# Reading an antibody interface on a LuxR-type domain

The binder, an antibody Fv, covers a patch of helices and loops on an HTH luxR-type domain-containing protein from Streptomycetaceae. Acidic and aromatic side chains lie on one side of the patch, and arginines cluster on the other.

Target: MAIDEHWDDVDFRILALMRDGLSDATIGRKLSRGHRTIQRRICHMMASLGVSGRFALGLKVAELNLLAGQDATGHARELTGLRQ

Starting binder: VH: DVQLQESGPSLVKPSQTLSLTCSVTGDSISRRIWSWIRKFPGNRLEYMGYVYNRNVTYYNPSLKSRISITRDTSKNQYYLDLNSVTTEDTATYYCANSDFDYWGQGTLVTVSA VL: DIVLTQSPATLSVTPGNSVSLSCRASQSIDDELHWYQQKSHESPRLLIKAASTLESGIPSRFSGSGSGTDFTLSINSVETEDFGMYFCQQRDRAPYTFGGGTKLEIK

This is the structural model for those sequences.
Amino acid sequence: MAIDEHWDDVDFRILALMRDGLSDATIGRKLSRGHRTIQRRICHMMASLGVSGRFALGLKVAELNLLAGQDATGHARELTGLRQ
Amino acid sequence: DVQLQESGPSLVKPSQTLSLTCSVTGDSISRRIWSWIRKFPGNRLEYMGYVYNRNVTYYNPSLKSRISITRDTSKNQYYLDLNSVTTEDTATYYCANSDFDYWGQGTLVTVSA
Amino acid sequence: DIVLTQSPATLSVTPGNSVSLSCRASQSIDDELHWYQQKSHESPRLLIKAASTLESGIPSRFSGSGSGTDFTLSINSVETEDFGMYFCQQRDRAPYTFGGGTKLEIK
């Protein structure tokens, strides 16, 4: 599968932290980024995947298995339906 | 404690494929993106691209038809292949992690007949 | 591509003096500007991430400021080990790009 070539590790970390329920402000502090930068990256990810809204983003990320192996504790969190 | 090390030939002939390996210790390559960067004579740095997994890569458009970045998670290594090289591809090649806080030592590749 | 213009190209300084290096982006990159030092025969070393955050292990005499298009790396009281090349990098959008560098050299 292919995604927008603009994504980087910060984008994948934002997704993992959103999955953990953190606010944009807290995500920004953890990643040494301003709140505005976090919001813009999230908007870019939604546009890249053709979804509107963060819930739809989460469903699409799960469908594409983009966070498999991205567990901050070193353990993969497998999302059913996709393989790497 | 993360360490990256480039390896491969230092001399490649024009029209051949430049192939480099980055060996990573201290972190698993399966969890993050991993990049290739090169520095030309004259101190110009160029971001070449990255690999995240077998289906997610990024290549600089300037290199897109010639570049491939792949990985082997069982060896904890990732690779650069640059096809159809010319003397303009002579540079020091670096591998780097996703935050660019760890870099390999760099390997000079000269393209010469 | 986003062009980063660094100035000056070369900066001569006597150790103990303070300096500022400029990096200007061709369009807004918010806070996604990162600074590196590279000495002869070494790999780039990350100094400042996201415009102003000092990387762990980097001396506090280094600081960064700016957002949008206009960024500054400051070195308070330059030490002899600070001489070398300094590069800025943007990671706001691909392809990621680097500035042309500023050479910091002894006066």
């Amino acid at each position: 599968m292919a995604i927008d070539e603009h994504w980087d590790d910060v984008d994948f970390r934002i997704l993992a932290l959103m999955r953990d329920g953190l606010s944009d402000a807290t995500i920004g502090r953890k990643l040494s980024r301003g709140h505005r930068t976090i919001q813009r990256r999230i908007c870019h990810m939604m546009a890249s995947l053709g979804v509107s809204g963060r819930f739809a983003l989460g469903l699409k990320v799960a469908e594409l298995n983009l966070l498999a192996g991205q567990d901050a504790t070193g353990h993969a969190r497998e999302l059913t339906g996709l393989r790497q | 404690d993360v360490q990256l090390q480039e390896s491969g030939p230092s001399l490649v002939k024009p029209s051949q494929t430049l192939s480099l390996t980055c060996s990573v210790t201290g972190d698993s390559i399966s969890r993050r993106i991993w990049s290739w960067i090169r520095k030309f004579p004259g101190n110009r740095l160029e971001y070449m691209g990255y690999v995240y997994n077998r289906n997610v890569t990024y290549y600089n458009p300037s290199l897109k038809s010639r570049i491939s970045i792949t990985r082997d998670t069982s060896k904890n290594q990732y690779y650069l292949d640059l096809n159809s090289v010319t003397t303009e591809d002579t540079a020091t090649y670096y591998c780097a992690n996703s935050d660019f806080d760890y870099w390999g030592q760099g390997t000079l590749v000269t393209v010469s007949a | 591509d986003i062009v980063l213009t660094q100035s000056p190209a070369t900066l001569s300084v006597t150790p103990g003096n303070s300096v500022s290096l400029s990096c200007r982006a061709s369009q807004s990159i918010d806070d996604e500007l990162h600074w590196y030092q590279q000495k002869s025969h070494e790999s780039p070393r990350l100094l400042i991430k996201a415009a102003s955050t000092l990387e762990s292990g980097i001396p506090s005499r280094f600081s960064g400021s700016g957002s949008g298009t206009d960024f500054t790396l400051s070195i308070n009281s330059v030490e002899t080990e600070d001489f070398g090349m300094y590069f800025c990098q943007q990671r706001d959008r691909a392809p990621y790009t680097f500035g042309g560098g500023t050479k910091l050299e002894i006066k």

Every structure and outcome here is computed, and none is measured. Numbering runs sequentially along each chain. Binder residues are marked VH or VL, and unmarked residues are the target's. Each candidate makes one change to the template, the best design so far.

## Candidate 1: VH R32D

Q: VH Arg32, in CDR-H1, packs and forms a salt bridge with Asp9, close to the like-charged Arg13. Could you tell me whether R32D improves predicted affinity?

A: No, it drops sharply, and no reliable pose emerges. The new acid probably repels Asp9.

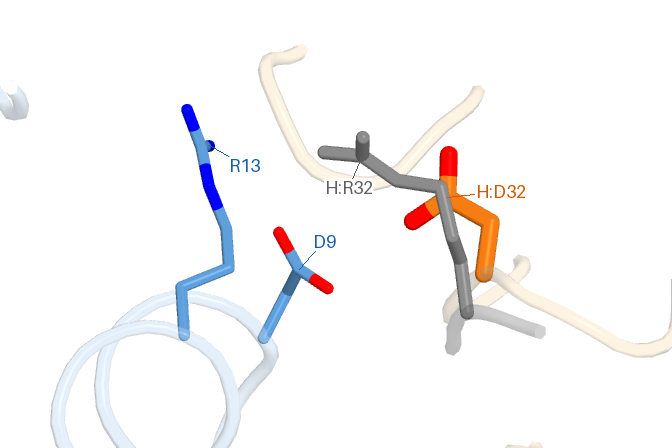
VH R32D with Asp9 and Arg13, showing the old side chain in gray, the new in orange and target residues in blue. The close-ups each come from a single predicted structure, whose polar contacts are dashed; the text goes by what most predictions agree on, which may be fewer bonds.

## Candidate 2: VH Y52F

Q: VH Tyr52, in CDR-H2, rests on Phe12 and Gln70 and hydrogen-bonds to Gln70 and the Leu66 backbone. Say whether Y52F hurts or helps predicted binding.

A: It hurts, leaving the pose uncertain. Phenylalanine keeps the ring, so the hydroxyl appears to matter.

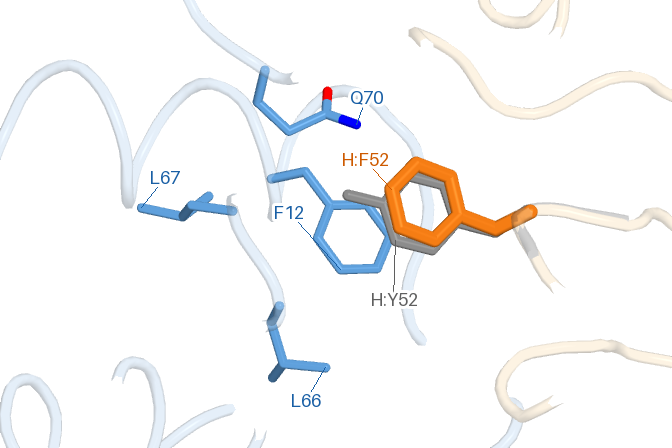
VH Y52F laid onto the earlier pose, with Phe12, Leu66, Leu67 and Gln70.

## Candidate 3: VH Y52I

Q: The template retains VH Tyr52, with its packing and hydrogen bonds. Verdict on Y52I?

A: Detrimental to predicted binding, with no dependable pose. Isoleucine lacks both ring and hydroxyl, and hydrophobic bulk alone seems insufficient.

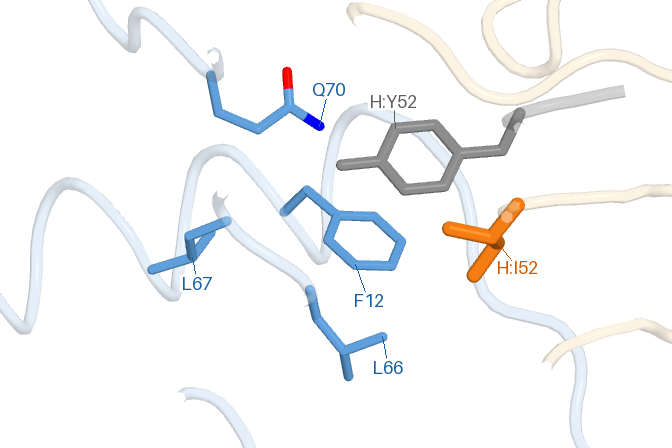
VH Y52I with Phe12, Leu66, Leu67 and Gln70.

## Candidate 4: VH Y50E

Q: VH Tyr50, in CDR-H2, lies against Trp7 and hydrogen-bonds to its backbone. Does Y50E improve predicted affinity?

A: No, it drops, and the binder cannot be placed confidently. Trading a ring for a charge is probably costly near the acidic Glu5 and Asp8.

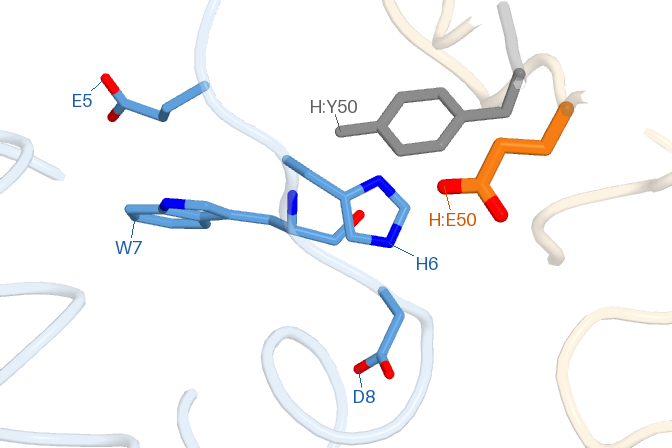
VH Y50E with Glu5, His6, Trp7 and Asp8.

## Candidate 5: VL T53L

Q: VL Thr53, in CDR-L2, only grazes Ser32. Say whether T53L hurts or helps modelled binding.

A: It hurts, and no trustworthy pose results. So faint an original contact does not explain the loss.

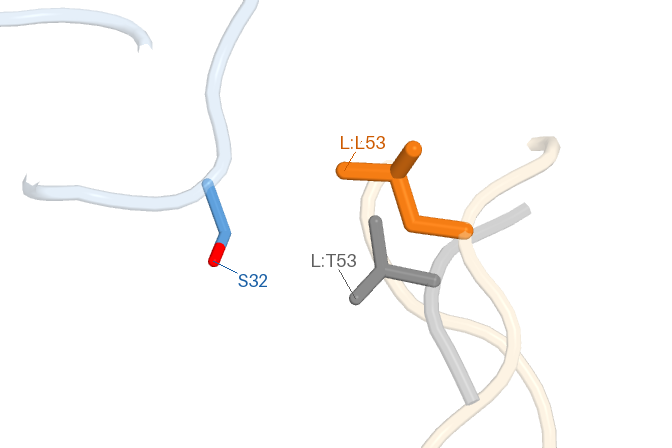
VL T53L with Ser32.

## Candidate 6: VH R54N

Q: VH Arg54, in CDR-H2, makes no lasting target contact. Verdict on R54N?

A: Neutral in the prediction, so the template stays. The asparagine finds no steady partner either, although the pose shifts and VL Asp31 settles against Arg33.

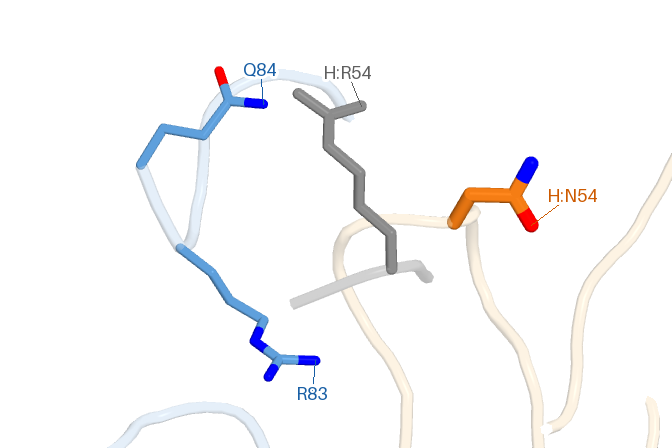
VH R54N with Arg83 and Gln84.

## Candidate 7: VH R54H

Q: VH Arg54 remains without a regular partner. Could you tell me whether R54H improves predicted affinity?

A: No, it is steady. Histidine also stays unengaged, suggesting that this position contributes little.

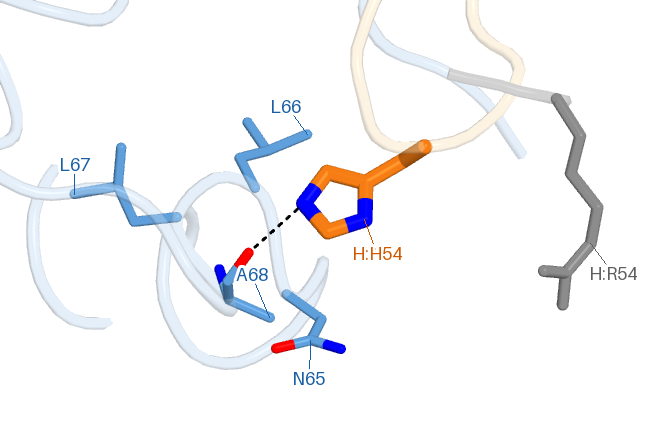
VH R54H with Asn65, Leu66, Leu67 and Ala68, the old binder laid onto the new pose.

## Candidate 8: VL A94L

Q: VL Ala94, in CDR-L3, just brushes His6. Say whether A94L hurts or helps predicted binding.

A: It helps greatly, and this candidate becomes the template. Leucine packs against His6, probably filling space that alanine cannot reach. The gain comes despite VH Ser98 losing its hydrogen bond to Asp9.

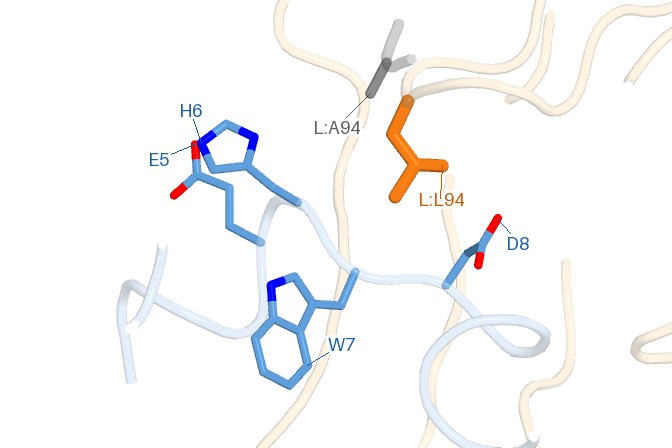
VL A94L with Glu5, His6, Trp7 and Asp8.

## Candidate 9: VH N55R

Q: VH Asn55, in CDR-H2, has no consistent target contact. Verdict on N55R?

A: Neutral for predicted binding. Arginine skims Leu64, Asn65 and Asp71, apparently too lightly to matter.

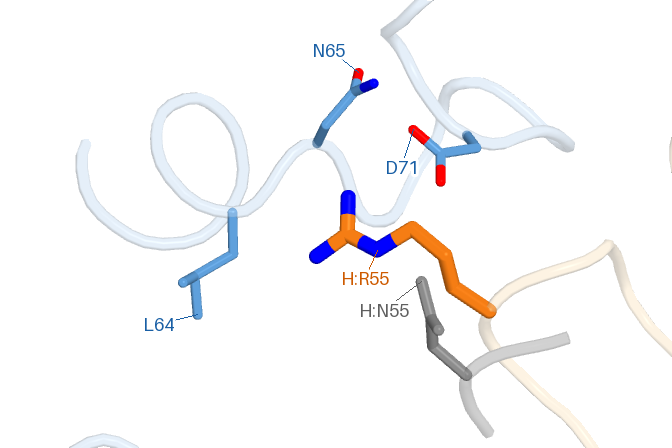
VH N55R with Leu64, Asn65 and Asp71.

## Candidate 10: VH Y52V

Q: In this template, VH Tyr52 lies on Phe12 and hydrogen-bonds to Gln70. Does Y52V improve predicted affinity?

A: No, it drops sharply. Valine makes no steady contact, and the pose shifts. VH Arg32 leaves Asp9 and Arg13, while VH Ser98 regains its bond to Asp9 and VL Leu94 meets Asp8. All three replacements suggest that tyrosine's long reach and polar tip help seat the binder.

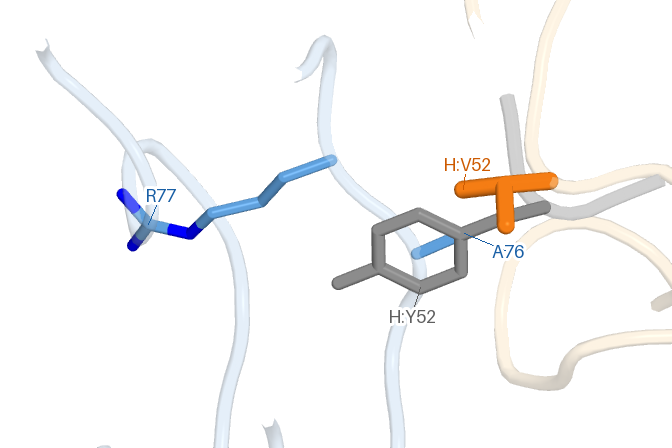
VH Y52V with Ala76 and Arg77, the old binder laid onto the new pose.

## Candidate 11: VH Y58E

Q: VH Tyr58, in CDR-H2, initially rests on Glu5 but has no steady contact in this template. Say whether Y58E hurts or helps predicted binding.

A: It hurts, even though glutamate packs against His6 and hydrogen-bonds to it. Negative charge near Glu5 may outweigh those contacts.

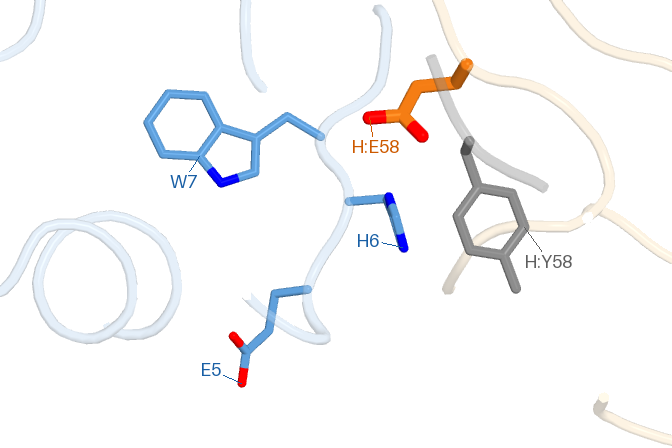
VH Y58E with Glu5, His6 and Trp7.

## Candidate 12: VH Y50F

Q: VH Tyr50 still hydrogen-bonds to the Trp7 backbone. Verdict on Y50F?

A: Neutral in the prediction. Phenylalanine only brushes Trp7, and VL Leu94 gains contact with Asp8. The hydroxyl seems dispensable, so Y50E more likely suffers from its charge or missing ring.

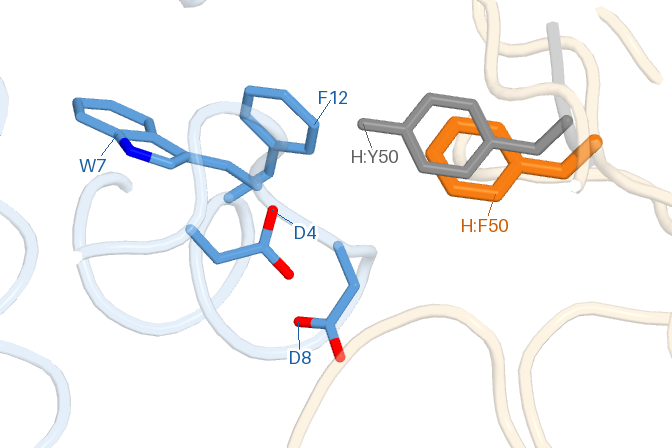
VH Y50F with Asp4, Trp7, Asp8 and Phe12.

## Candidate 13: VL D31F

Q: VL Asp31, in CDR-L1, hydrogen-bonds to Thr37 and the Gly34 backbone. Could you tell me whether D31F improves predicted affinity?

A: No, it is steady. The pose shifts, and phenylalanine finds no lasting partner. VL Asp30 loses a salt bridge to Arg36 and its packing on Arg40, and VL Glu32 stops packing on Arg33. New contacts, VH Ile33 on Phe12 and VL Leu94 on Asp8, may compensate.

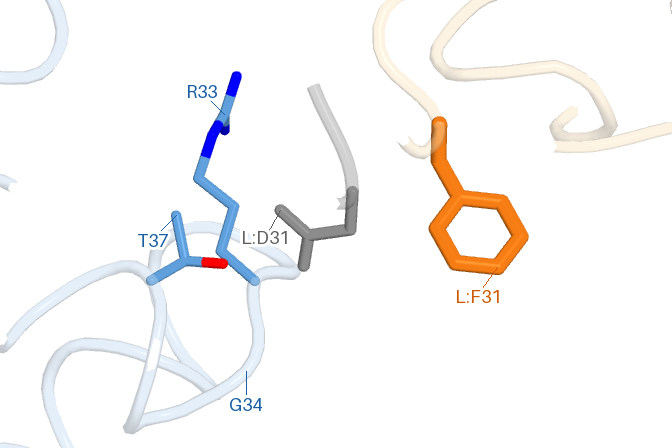
VL D31F with Arg33, Gly34 and Thr37.

## Candidate 14: VH I33F

Q: VH Ile33, in CDR-H1, sits against Asp9 and hydrogen-bonds to it through its own backbone. Say whether I33F hurts or helps predicted binding.

A: It helps, and the new template carries I33F alongside VL A94L. Phenylalanine gives up the backbone bond but spans Asp9 and Phe12, and that ring-to-ring packing plausibly drives the gain. As the pose shifts, VH Ser98 regains its bond to Asp9. VH Arg32 loses its packing and salt bridge with Asp9, but also escapes the like-charged Arg13.

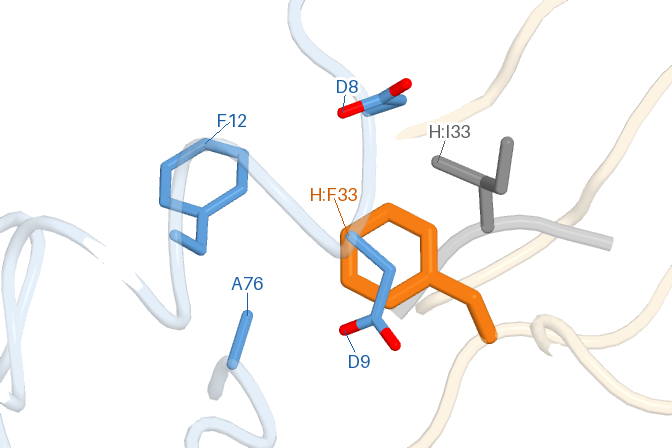
VH I33F with Asp8, Asp9, Phe12 and Ala76.

## Candidate 15: VL R91D

Q: VL Arg91, in CDR-L3, lies near the like-charged Arg33, and its backbone hydrogen-bonds to Arg41. Verdict on R91D?

A: Strongly detrimental to predicted binding. Aspartate keeps the backbone bond and forms a salt bridge with Arg33, but the pose shifts and VL Glu32 no longer packs on Arg33. These contacts hardly explain so large a loss. Another acid may be one too many beside VL Glu32 and VL Asp92.

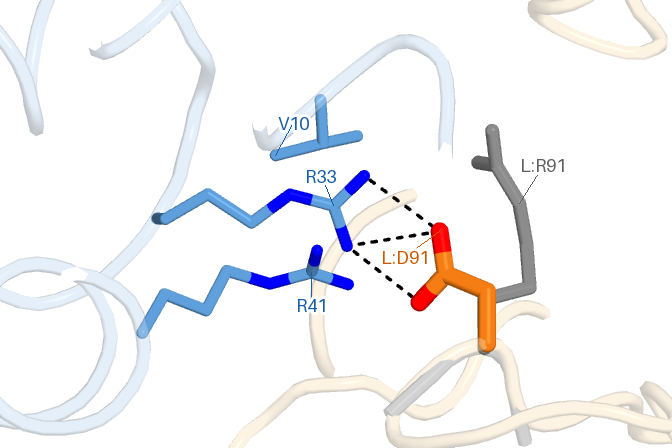
VL R91D with Val10, Arg33 and Arg41.

## Candidate 16: VL E32D

Q: VL Glu32, in CDR-L1, packs against Arg33 and Thr37 and forms salt bridges with Arg33 and Arg41. Does E32D improve predicted affinity?

A: No, it drops. Both salt bridges survive but the packing goes, and VH Arg31 ends up near the like-charged Arg77. Glutamate's extra length seems to matter.

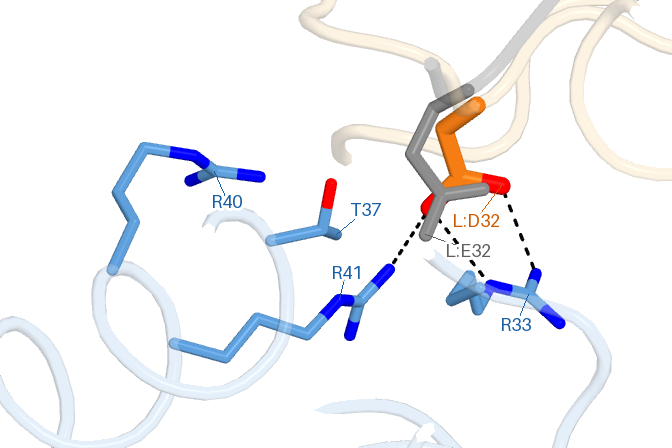
VL E32D with Arg33, Thr37, Arg40 and Arg41.

## Candidate 17: VH R31N

Q: VH Arg31, in CDR-H1, hydrogen-bonds to the Gly69 backbone. Say whether R31N hurts or helps predicted binding.

A: Neither, so the template stays. Asparagine merely grazes Gln70 and Gly74, suggesting that the lost bond is worth little.

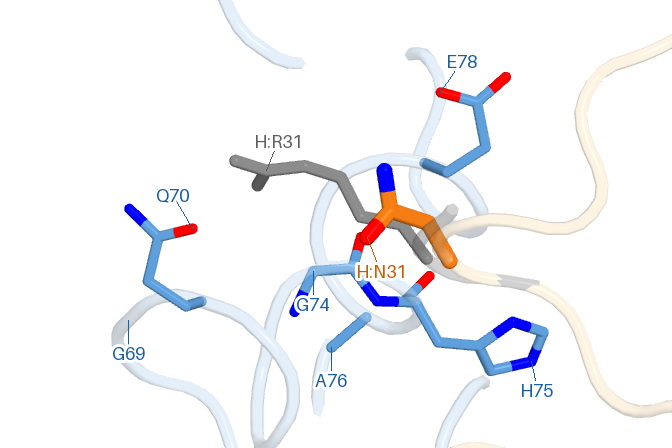
VH R31N with Gly69, Gln70, Gly74, His75, Ala76 and Glu78.

## What this target wants

The best design carries VL A94L and VH I33F. Its predicted binding is far better than at the start, and its modelled interface is moderately confident.

Final binder: VH: DVQLQESGPSLVKPSQTLSLTCSVTGDSISRRFWSWIRKFPGNRLEYMGYVYNRNVTYYNPSLKSRISITRDTSKNQYYLDLNSVTTEDTATYYCANSDFDYWGQGTLVTVSA VL: DIVLTQSPATLSVTPGNSVSLSCRASQSIDDELHWYQQKSHESPRLLIKAASTLESGIPSRFSGSGSGTDFTLSINSVETEDFGMYFCQQRDRLPYTFGGGTKLEIK

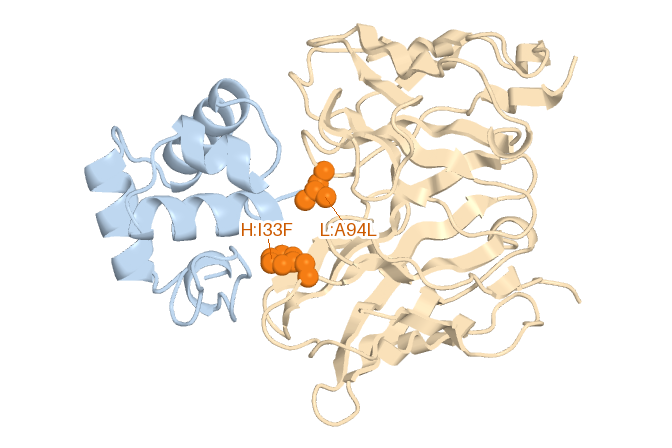
The whole final complex, with the target pale blue, the binder pale orange and side chains that differ from the start as orange spheres.

On the acidic and aromatic side, the predictions favor larger hydrophobic side chains at two positions: leucine at VL 94 against His6, and phenylalanine at VH 33 across Asp9 and Phe12. They also favor a ring at VH 50 and tyrosine at VH 52, though the latter has no steady contact in the final pose. VL Tyr96 bonds to Asp8, VH Ser98 to Asp9 and VH Asp99 to Arg13, but none is tested.

On the arginine-rich side, they favor glutamate at VL 32, long enough to pack as well as pair with Arg33 and Arg41, and arginine over aspartate at VL 91. VL Asp30 and VL Asp92, also untested, form salt bridges with Arg40. VH 31, 54 and 55 and VL 31 tolerate the changes tried without gain.

The predictions argue against acids at VH 32, 50 and 58, against phenylalanine, isoleucine or valine at VH 52, and against leucine at VL 53. A new hydrogen bond or salt bridge is not enough to count on, since both appear in candidates predicted to bind worse.